Designing a minibinder against the Smg protein homolog

The surface covered by this binder lies on the Protein Smg homolog from Pseudomonadota. It is mostly helical, drawing on both ends of the target's chain, and it mixes aromatic and other hydrophobic side chains with acidic ones.

Target sequence: MKQHMMDVLVYVFENYMTEQYNLKKSGHRQLIINGLQQIGFHPGLIEEALLWLQQVSRTSDDLIQQSASGLRYYSQKEQQILGYEGIEFIDYLMAQHILDNHSRELLIDGLLYLKADNIEVDDLQWLALIILFSQPDQEQAFVDLERLLFDPTEIREH

Starting binder: MSKRDQILVINMEHSAELIRYAARNGMPRKELYRALYLIWRIVRRNDDPEEVEEKLEALLAEVQS

Co-folded model of the target and the binder:
């Protein structure tokens, strides 16, 4: 059985991070847990994913320490987790004004919280989408990232 | 049951089927996540449960072919 933390995060995003449901509303958390368990996700994985979502959904600047300069220096641990390609991707999103200093630091802190040894660029792309969607003032950044990652015209509407 | 509740149930059923299909068939995570994203967009853009179900069935058929 192939169960990844990202499977849980994407499923929660897709099913429960809509206008109708919110992780902070009373009762929604248990509904999500029950649904994920019925699919067959391991309870420990579910708990870790929901804790991650709670951590990166915070909007308080006082919780996240960040550099005010435009140039960001990555620690050895951050370089190990992100790799050359991950850092290039983050720097690219900064250059495109899709990430700002705040959202970049949320992304990096979220990765450190996952304690992952190796993150693929595809996983990083999804984490960025989820974080931007979770932030109230990042709607345009989310749309810009969505457009960058997916061709909006690939989805036909009627 | 409200139309939005019907859509939630349809969404949950099709998303769960897709995840189970992906696990059984070794579907690459990138393809799974893109398909889940497409479900998310269909669900957000439609208020008619019958239209949602039709579009999700077509999507899953395409993915599983």
């Amino acid at each position: 059985m192939k169960q990844h933390m990202m499977d849980v995060l994407v499923y929660v995003f897709e099913n429960y991070m809509t206008e109708q449901y919110n992780l902070k509303k009373s009762g929604h958390r248990q509904l999500i847990i029950n649904g994920l368990q019925q699919i067959g996700f391991h309870p420990g994985l579910i708990e870790e994913a929901l804790l991650w979502l709670q951590q990166v959904s915070r909007t308080s600047d006082d919780l996240i320490q960040q550099s005010a300069s435009g140039l960001r220096y990555y620690s050895q641990k951050e370089q190990q987790i992100l790799g050359y390609e991950g850092i290039e991707f983050i720097d690219y999103l900064m250059a495109q004004h899709i990430l700002d200093n705040h959202s970049r630091e949320l992304l990096i802190d979220g990765l450190l919280y996952l304690k992952a040894d190796n993150i693929e660029v595809d996983d990083l792309q999804w984490l960025a989408l989820i974080i931007l969607f979770s932030q109230p003032d990042q709607e345009q950044a989310f749309v810009d990232l969505e457009r960058l990652l997916f061709d909006p015209t690939e989805i036909r509407e009627h | 049951m409200s139309k939005r509740d019907q859509i939630l149930v349809i969404n949950m059923e099709h998303s769960a089927e897709l995840i189970r299909y992906a696990a059984r068939n070794g579907m690459p995570r990138k393809e799974l996540y893109r398909a889940l994203y497409l479900i998310w967009r269909i669900v957000r853009r439609n208020d008619d449960p019958e239209e949602v179900e039709e579009k999700l069935e077509a999507l899953l058929a395409e993915v599983q072919s």

The binder has 65 residues and meets the target mainly through the first two of its three helices. Each variant is made from the best design so far, called the template, and compared with it. All structures and outcomes here are a structural model's predictions, plausible but untested by experiment.

Mutating the binder's Tyr37 to Val is predicted to impair binding. In the template, this second-helix tyrosine rests against the target's Trp126, Phe150 and Ile155 and hydrogen bonds to Glu146. With valine, the model cannot place the binder reliably, perhaps because the short side chain supplies neither ring nor hydroxyl.

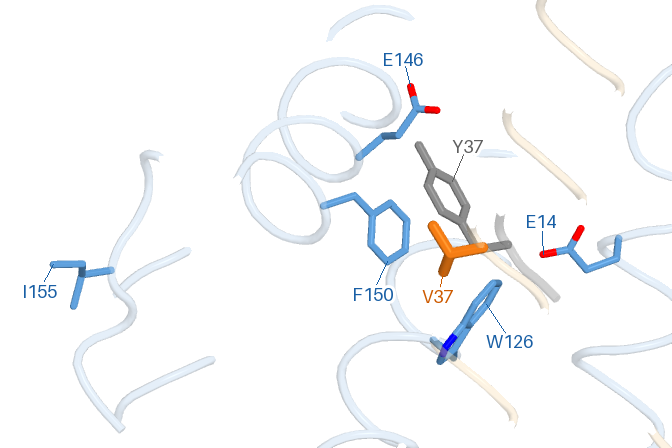
Tyr37 to Val, with the old side chain in gray, the new one in orange and target residues, including Trp126, Glu146 and Phe150, in blue. Only one of the repeated predictions is pictured each time, with dashes for its possible hydrogen bonds; the description keeps to bonds found in a majority of the models.

A variant combining Arg4 to Gln with Arg29 to Gln is less likely to bind. The binder's Arg4 only grazes the target's Gln20, whereas Arg29 lies against target His4 and forms salt bridges with Glu120 and Asp123. No dependable pose emerges. Losing charge beside those acids is a plausible cause, though neither mutation is tested alone.

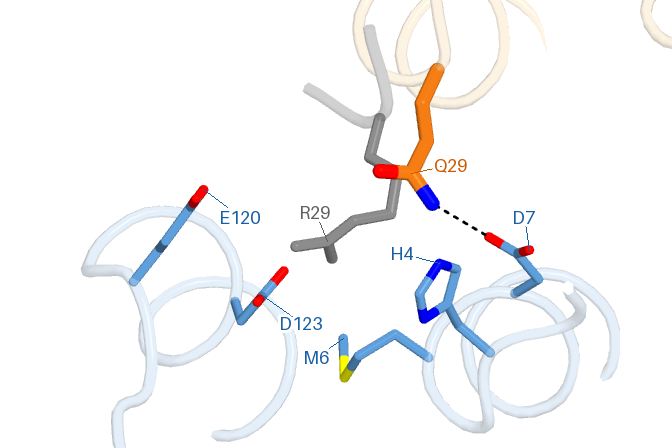
Arg29 to Gln, near target His4, Glu120 and Asp123.

Changing Ala23 to Met is predicted to improve binding greatly. The alanine, on the first helix, has no lasting contact with the target. Methionine reaches the target's Gln3 and Phe41, and its backbone hydrogen bonds to that of target Met1. The longer nonpolar chain probably fills space that alanine leaves empty. Meanwhile, binder Arg29 switches its salt bridge from Asp123 to Asp7. This variant becomes the template.

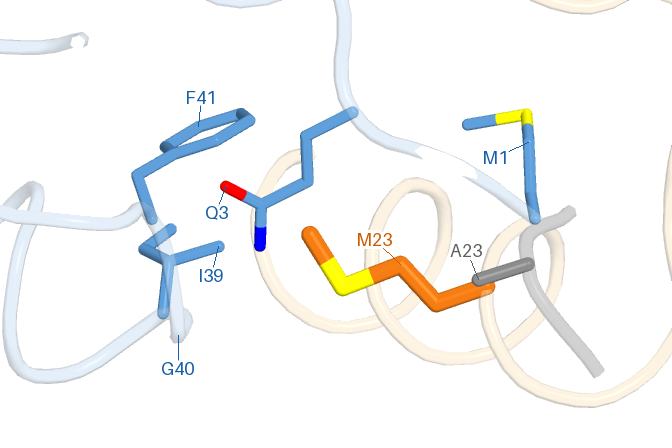
Ala23 to Met, near target Met1, Gln3 and Phe41.

With Ala22 to Gly and Tyr37 to Phe, binding becomes less likely. Phenylalanine still touches the target's Trp126 and Phe150 but cannot hydrogen bond to Glu146, while glycine gives up a faint contact with target Met1. Either the missing hydroxyl or glycine's tendency to loosen a helix could be responsible.

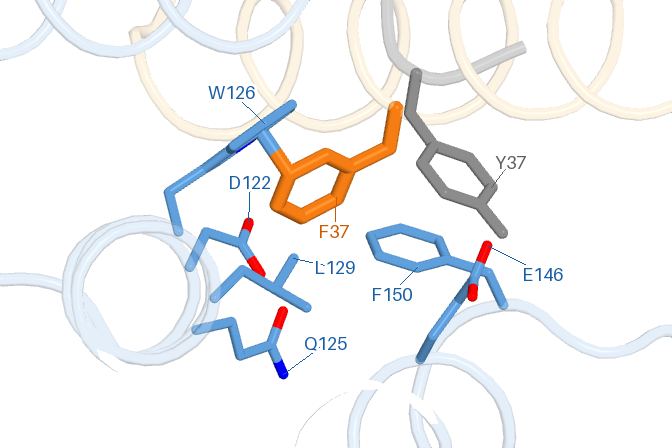
Tyr37 to Phe, near target Trp126, Glu146 and Phe150.

Together, Asn11 to Leu and Lys30 to Ala are predicted to impair binding severely. In the template, Asn11 hydrogen bonds to the backbone and side chain of target Glu14, and Lys30 brushes target Asp122. The variant has no trustworthy pose. Leucine's side chain cannot make such bonds, which may matter, as may the lost positive charge.

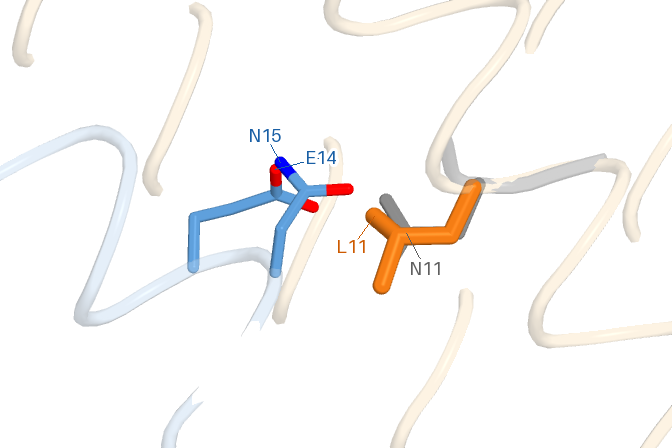
Asn11 to Leu, laid onto the earlier design's pose, near target Glu14 and Asn15.

Pairing Arg4 to Gln with Leu36 to Arg makes the design far less likely to bind. Arg4 is peripheral, but Leu36, on the second helix, sits against the target's Val10 and Tyr11. The model finds no convincing placement, possibly because a charged group is costly to bury on that hydrophobic patch.

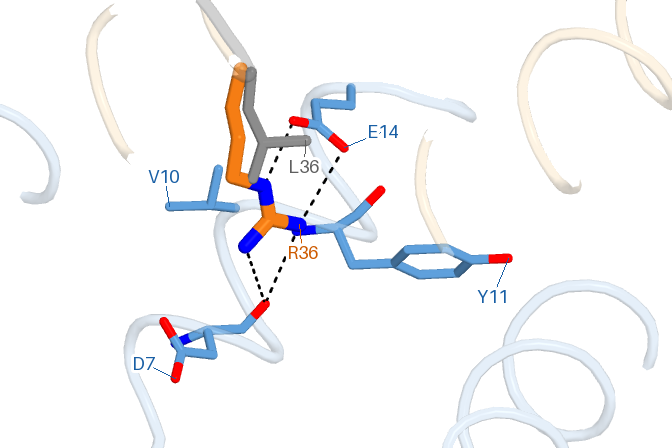
Leu36 to Arg, near target Val10 and Tyr11.

Tyr33 to Met with Leu36 to Tyr leaves predicted binding about the same. The binder's Tyr33 nestles among target Met6, Val10 and Trp126 and hydrogen bonds to Asp7. Methionine keeps the Trp126 contact, while the new Tyr36 touches Val10 and Trp126 and bonds to Asp7 itself. One tyrosine appears to stand in for the other, a helical turn away. The template stays as it is.

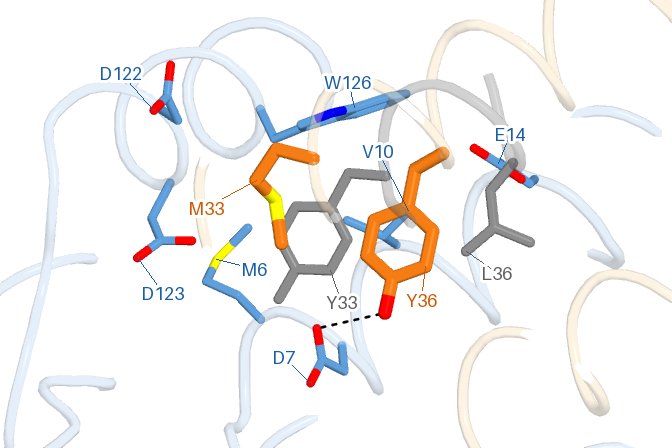
Tyr33 to Met and Leu36 to Tyr, near target Asp7, Val10 and Trp126.

Mutating Glu54 to Arg makes no real difference to predicted binding and is not kept. Neither side chain at this third-helix position steadily contacts the target, which probably explains why a charge reversal is tolerated.

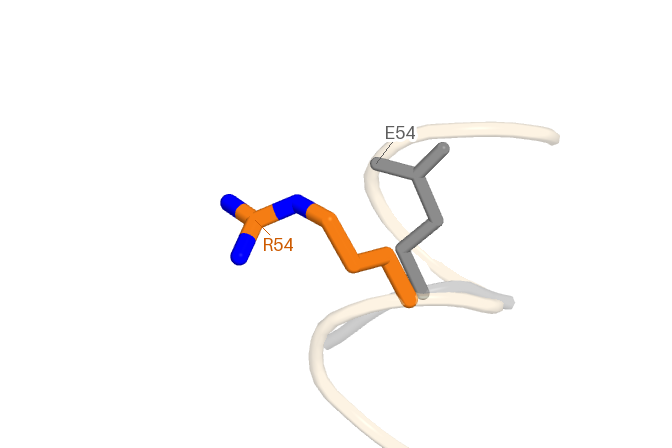
Glu54 to Arg, with no target residue close enough to draw.

The Arg20 to Ile variant is less likely to bind. From the first helix, arginine skims the target's Gln38 and Ile39, and isoleucine skims only Ile39. Binder Asn11 also loses a hydrogen bond to target Glu14, but these small changes do not clearly explain the result.

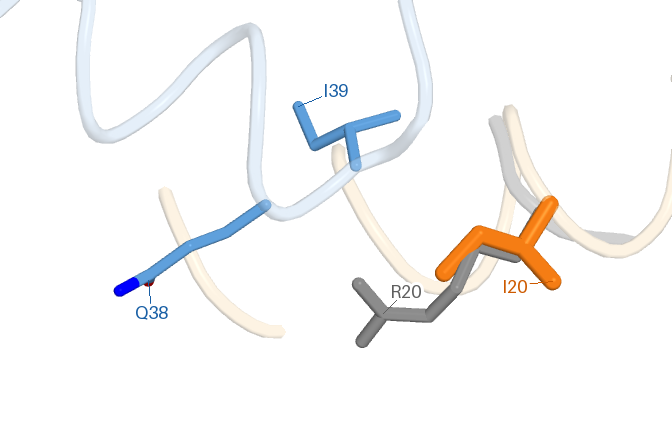
Arg20 to Ile, near target Gln38 and Ile39.

Changing Met23 to Lys is predicted to impair binding sharply. Lysine touches the target's Met1 but loses the backbone hydrogen bond to it, along with the packing against Gln3 and Phe41. Since both side chains are long, methionine's nonpolar character seems to be what suits this spot.

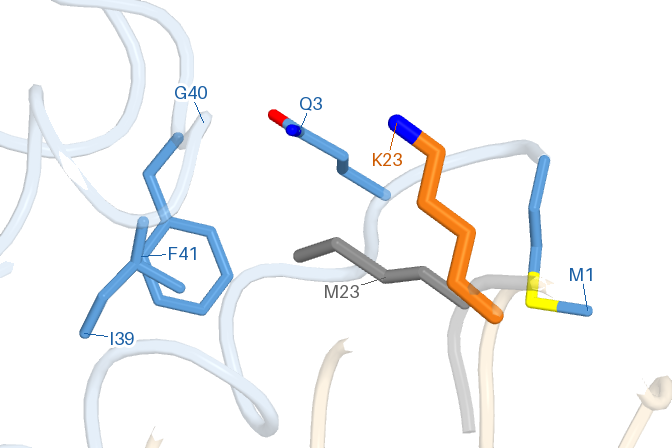
Met23 to Lys, near target Met1, Gln3 and Phe41.

A variant carrying Arg29 to Ser and Trp40 to Arg is much less likely to bind. In the template, Arg29 pairs with target Asp7, and Trp40 lies against the target's Phe13, Glu14, Phe133 and Phe142. The variant cannot be positioned with confidence. Removing a salt bridge and bringing charge to an aromatic cluster could both contribute.

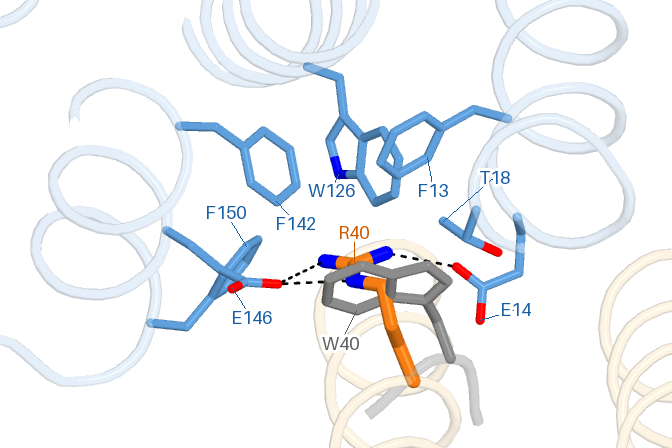
Trp40 to Arg, near target Phe13, Glu14 and Phe142.

For Asn11 to Arg with Leu36 to Lys, the model predicts greatly impaired binding. The original residues hydrogen bond to target Glu14 and cover target Val10 and Tyr11, respectively, and their replacements yield no reliable pose. An acidic target evidently need not welcome positive charge everywhere, although the two effects cannot be separated.

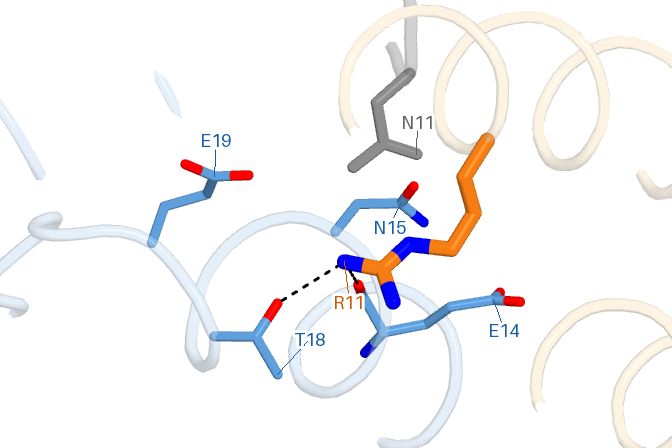
Asn11 to Arg, near target Glu14 and Asn15.

Mutating Tyr33 to Phe makes binding far less likely. The ring still meets the target's Met6, Val10 and Trp126, but the hydrogen bonds to Asp7 vanish. The binder shifts, and its Met23 loses its backbone bond to target Met1 and its contact with Phe41. A hydroxyl directed at Asp7 seems to hold the pose, consistent with the earlier variant in which Tyr36 supplies one.

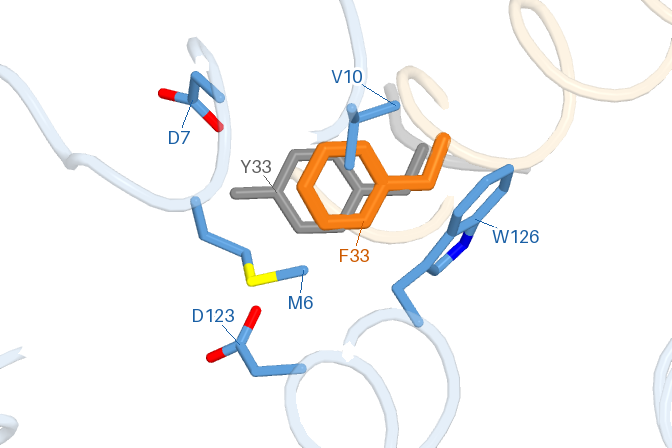
Tyr33 to Phe, near target Met6, Asp7, Val10 and Trp126.

Met12 to Leu plus Ala16 to Lys, both on the first helix, is predicted to impair binding heavily. Position 12 trades the target's Tyr16 for Asn15. Where alanine lightly touches target Tyr11 and Ile39, lysine presses against Ile39. A bulky, charged residue may fit poorly there, but this pair alone cannot assign the blame.

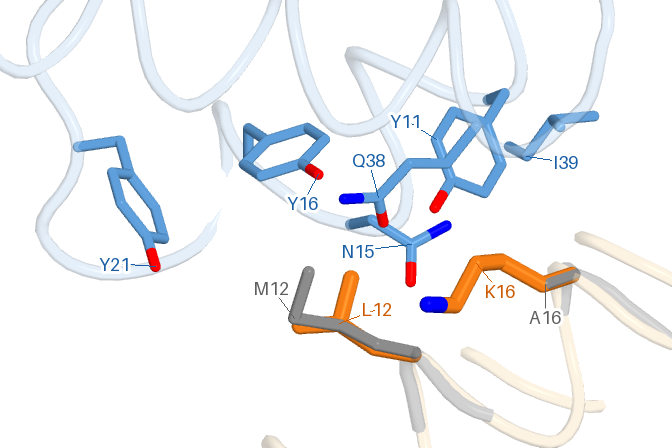
Met12 to Leu and Ala16 to Lys, near target Tyr11, Asn15, Tyr16 and Ile39.

With Ile19 to Met and Glu31 to Asp, the design is far more likely to bind. Methionine meets the same target residues as isoleucine, Tyr11, Ile39 and Phe41, and position 31 has no persistent contact before or after. Binder Arg29 regains its salt bridge to Asp123. Flexible methionine may fit the hydrophobic patch more snugly, but the contacts do not establish which mutation helps. Both pass into the new template.

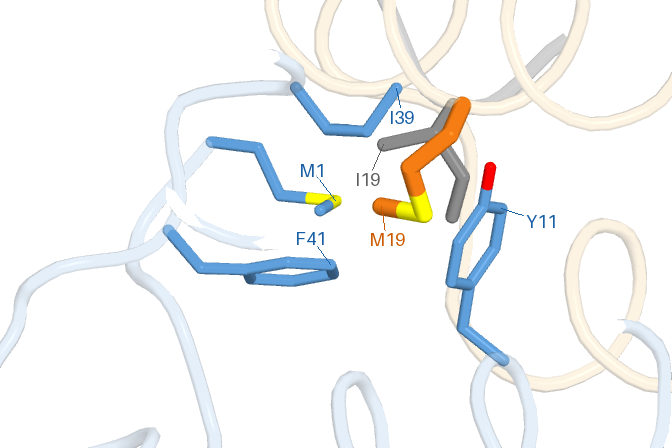
Ile19 to Met, near target Tyr11, Ile39 and Phe41.

On its own, Met12 to Leu leaves predicted binding essentially unchanged and is not adopted. Methionine now only grazes the target's Tyr11, Asn15, Tyr16 and Tyr21, while leucine settles against Asn15 and Tyr16. This points to Lys16 as the problem in the earlier pair, although the template has since changed.

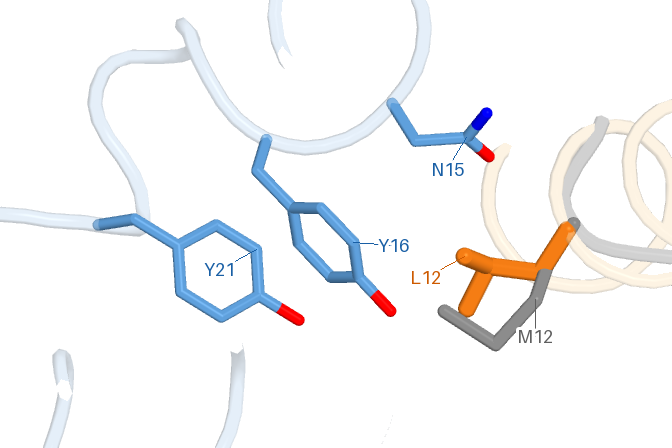
Met12 to Leu, near target Asn15, Tyr16 and Tyr21.

Combining Arg24 to Glu with Trp40 to Ser is predicted to impair binding. Position 24 makes no steady contact either way. Serine touches the target's Glu14 and Met17 but abandons Phe13, Phe133 and Phe142, so lost aromatic packing is the likelier explanation.

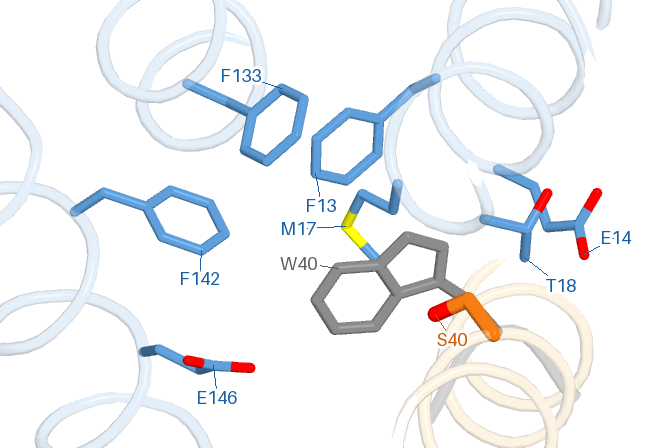
Trp40 to Ser, near target Phe13, Met17, Phe133 and Phe142.

Met19 to Ile with Met23 to Glu leaves the design much less likely to bind. Isoleucine keeps the target's Tyr11 and Phe41 but loses Ile39. Glutamate gives up methionine's packing against target Ile39, Gly40 and Phe41 and the backbone bond to Met1. As with lysine, charge at position 23 appears unsuitable, though the reversion at 19 may share the cost.

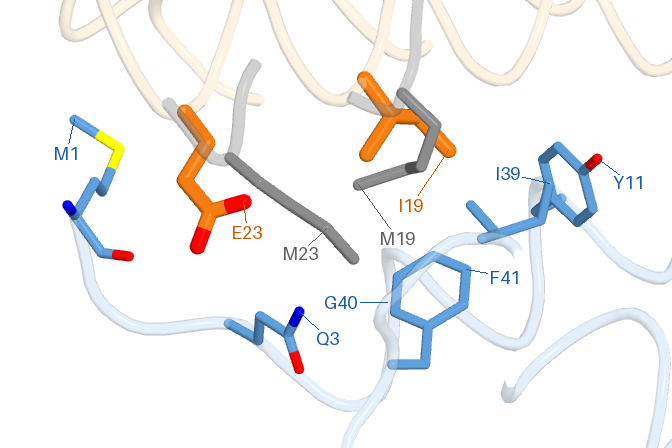
Met19 to Ile and Met23 to Glu, near target Met1, Tyr11, Ile39 and Phe41.

The best design overall carries Ile19 to Met, Ala23 to Met and Glu31 to Asp. By the model, it is far more likely to bind than the starting design, and its interface is predicted with confidence.

Final binder: MSKRDQILVINMEHSAELMRYAMRNGMPRKDLYRALYLIWRIVRRNDDPEEVEEKLEALLAEVQS

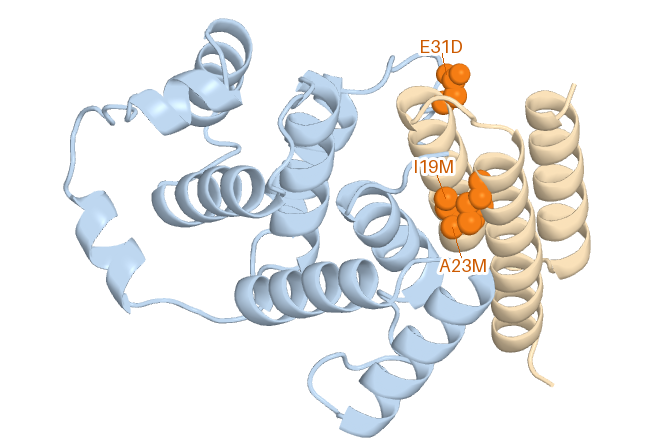
The final complex, with the target in pale blue, the binder in pale orange and side chains that differ from the start as orange spheres.

The predictions favor a binder that covers this target's hydrophobic patches and offers hydrogen bonds to the acids beside them. On the first helix, that means methionine at 23, and possibly at 19, against the target's Ile39 and Phe41, with polar Asn11 and Ser15 facing target Glu14 and Asn15. On the second, it means a tyrosine that reaches target Asp7, as Tyr33 does, and another at 37 to meet target Trp126, Phe150 and Glu146. Paired mutations give less direct support to Trp40 on the phenylalanine cluster, an uncharged, bulky residue at 36, and Arg29 beside target Asp123.

The predictions argue against charge at binder position 23, and more tentatively against positive charge at 11, 16, 36 and 40. They also disfavor swapping the aromatic side chains at 37 and 40 for small ones, or removing the hydroxyl that bonds to target Asp7 without supplying another.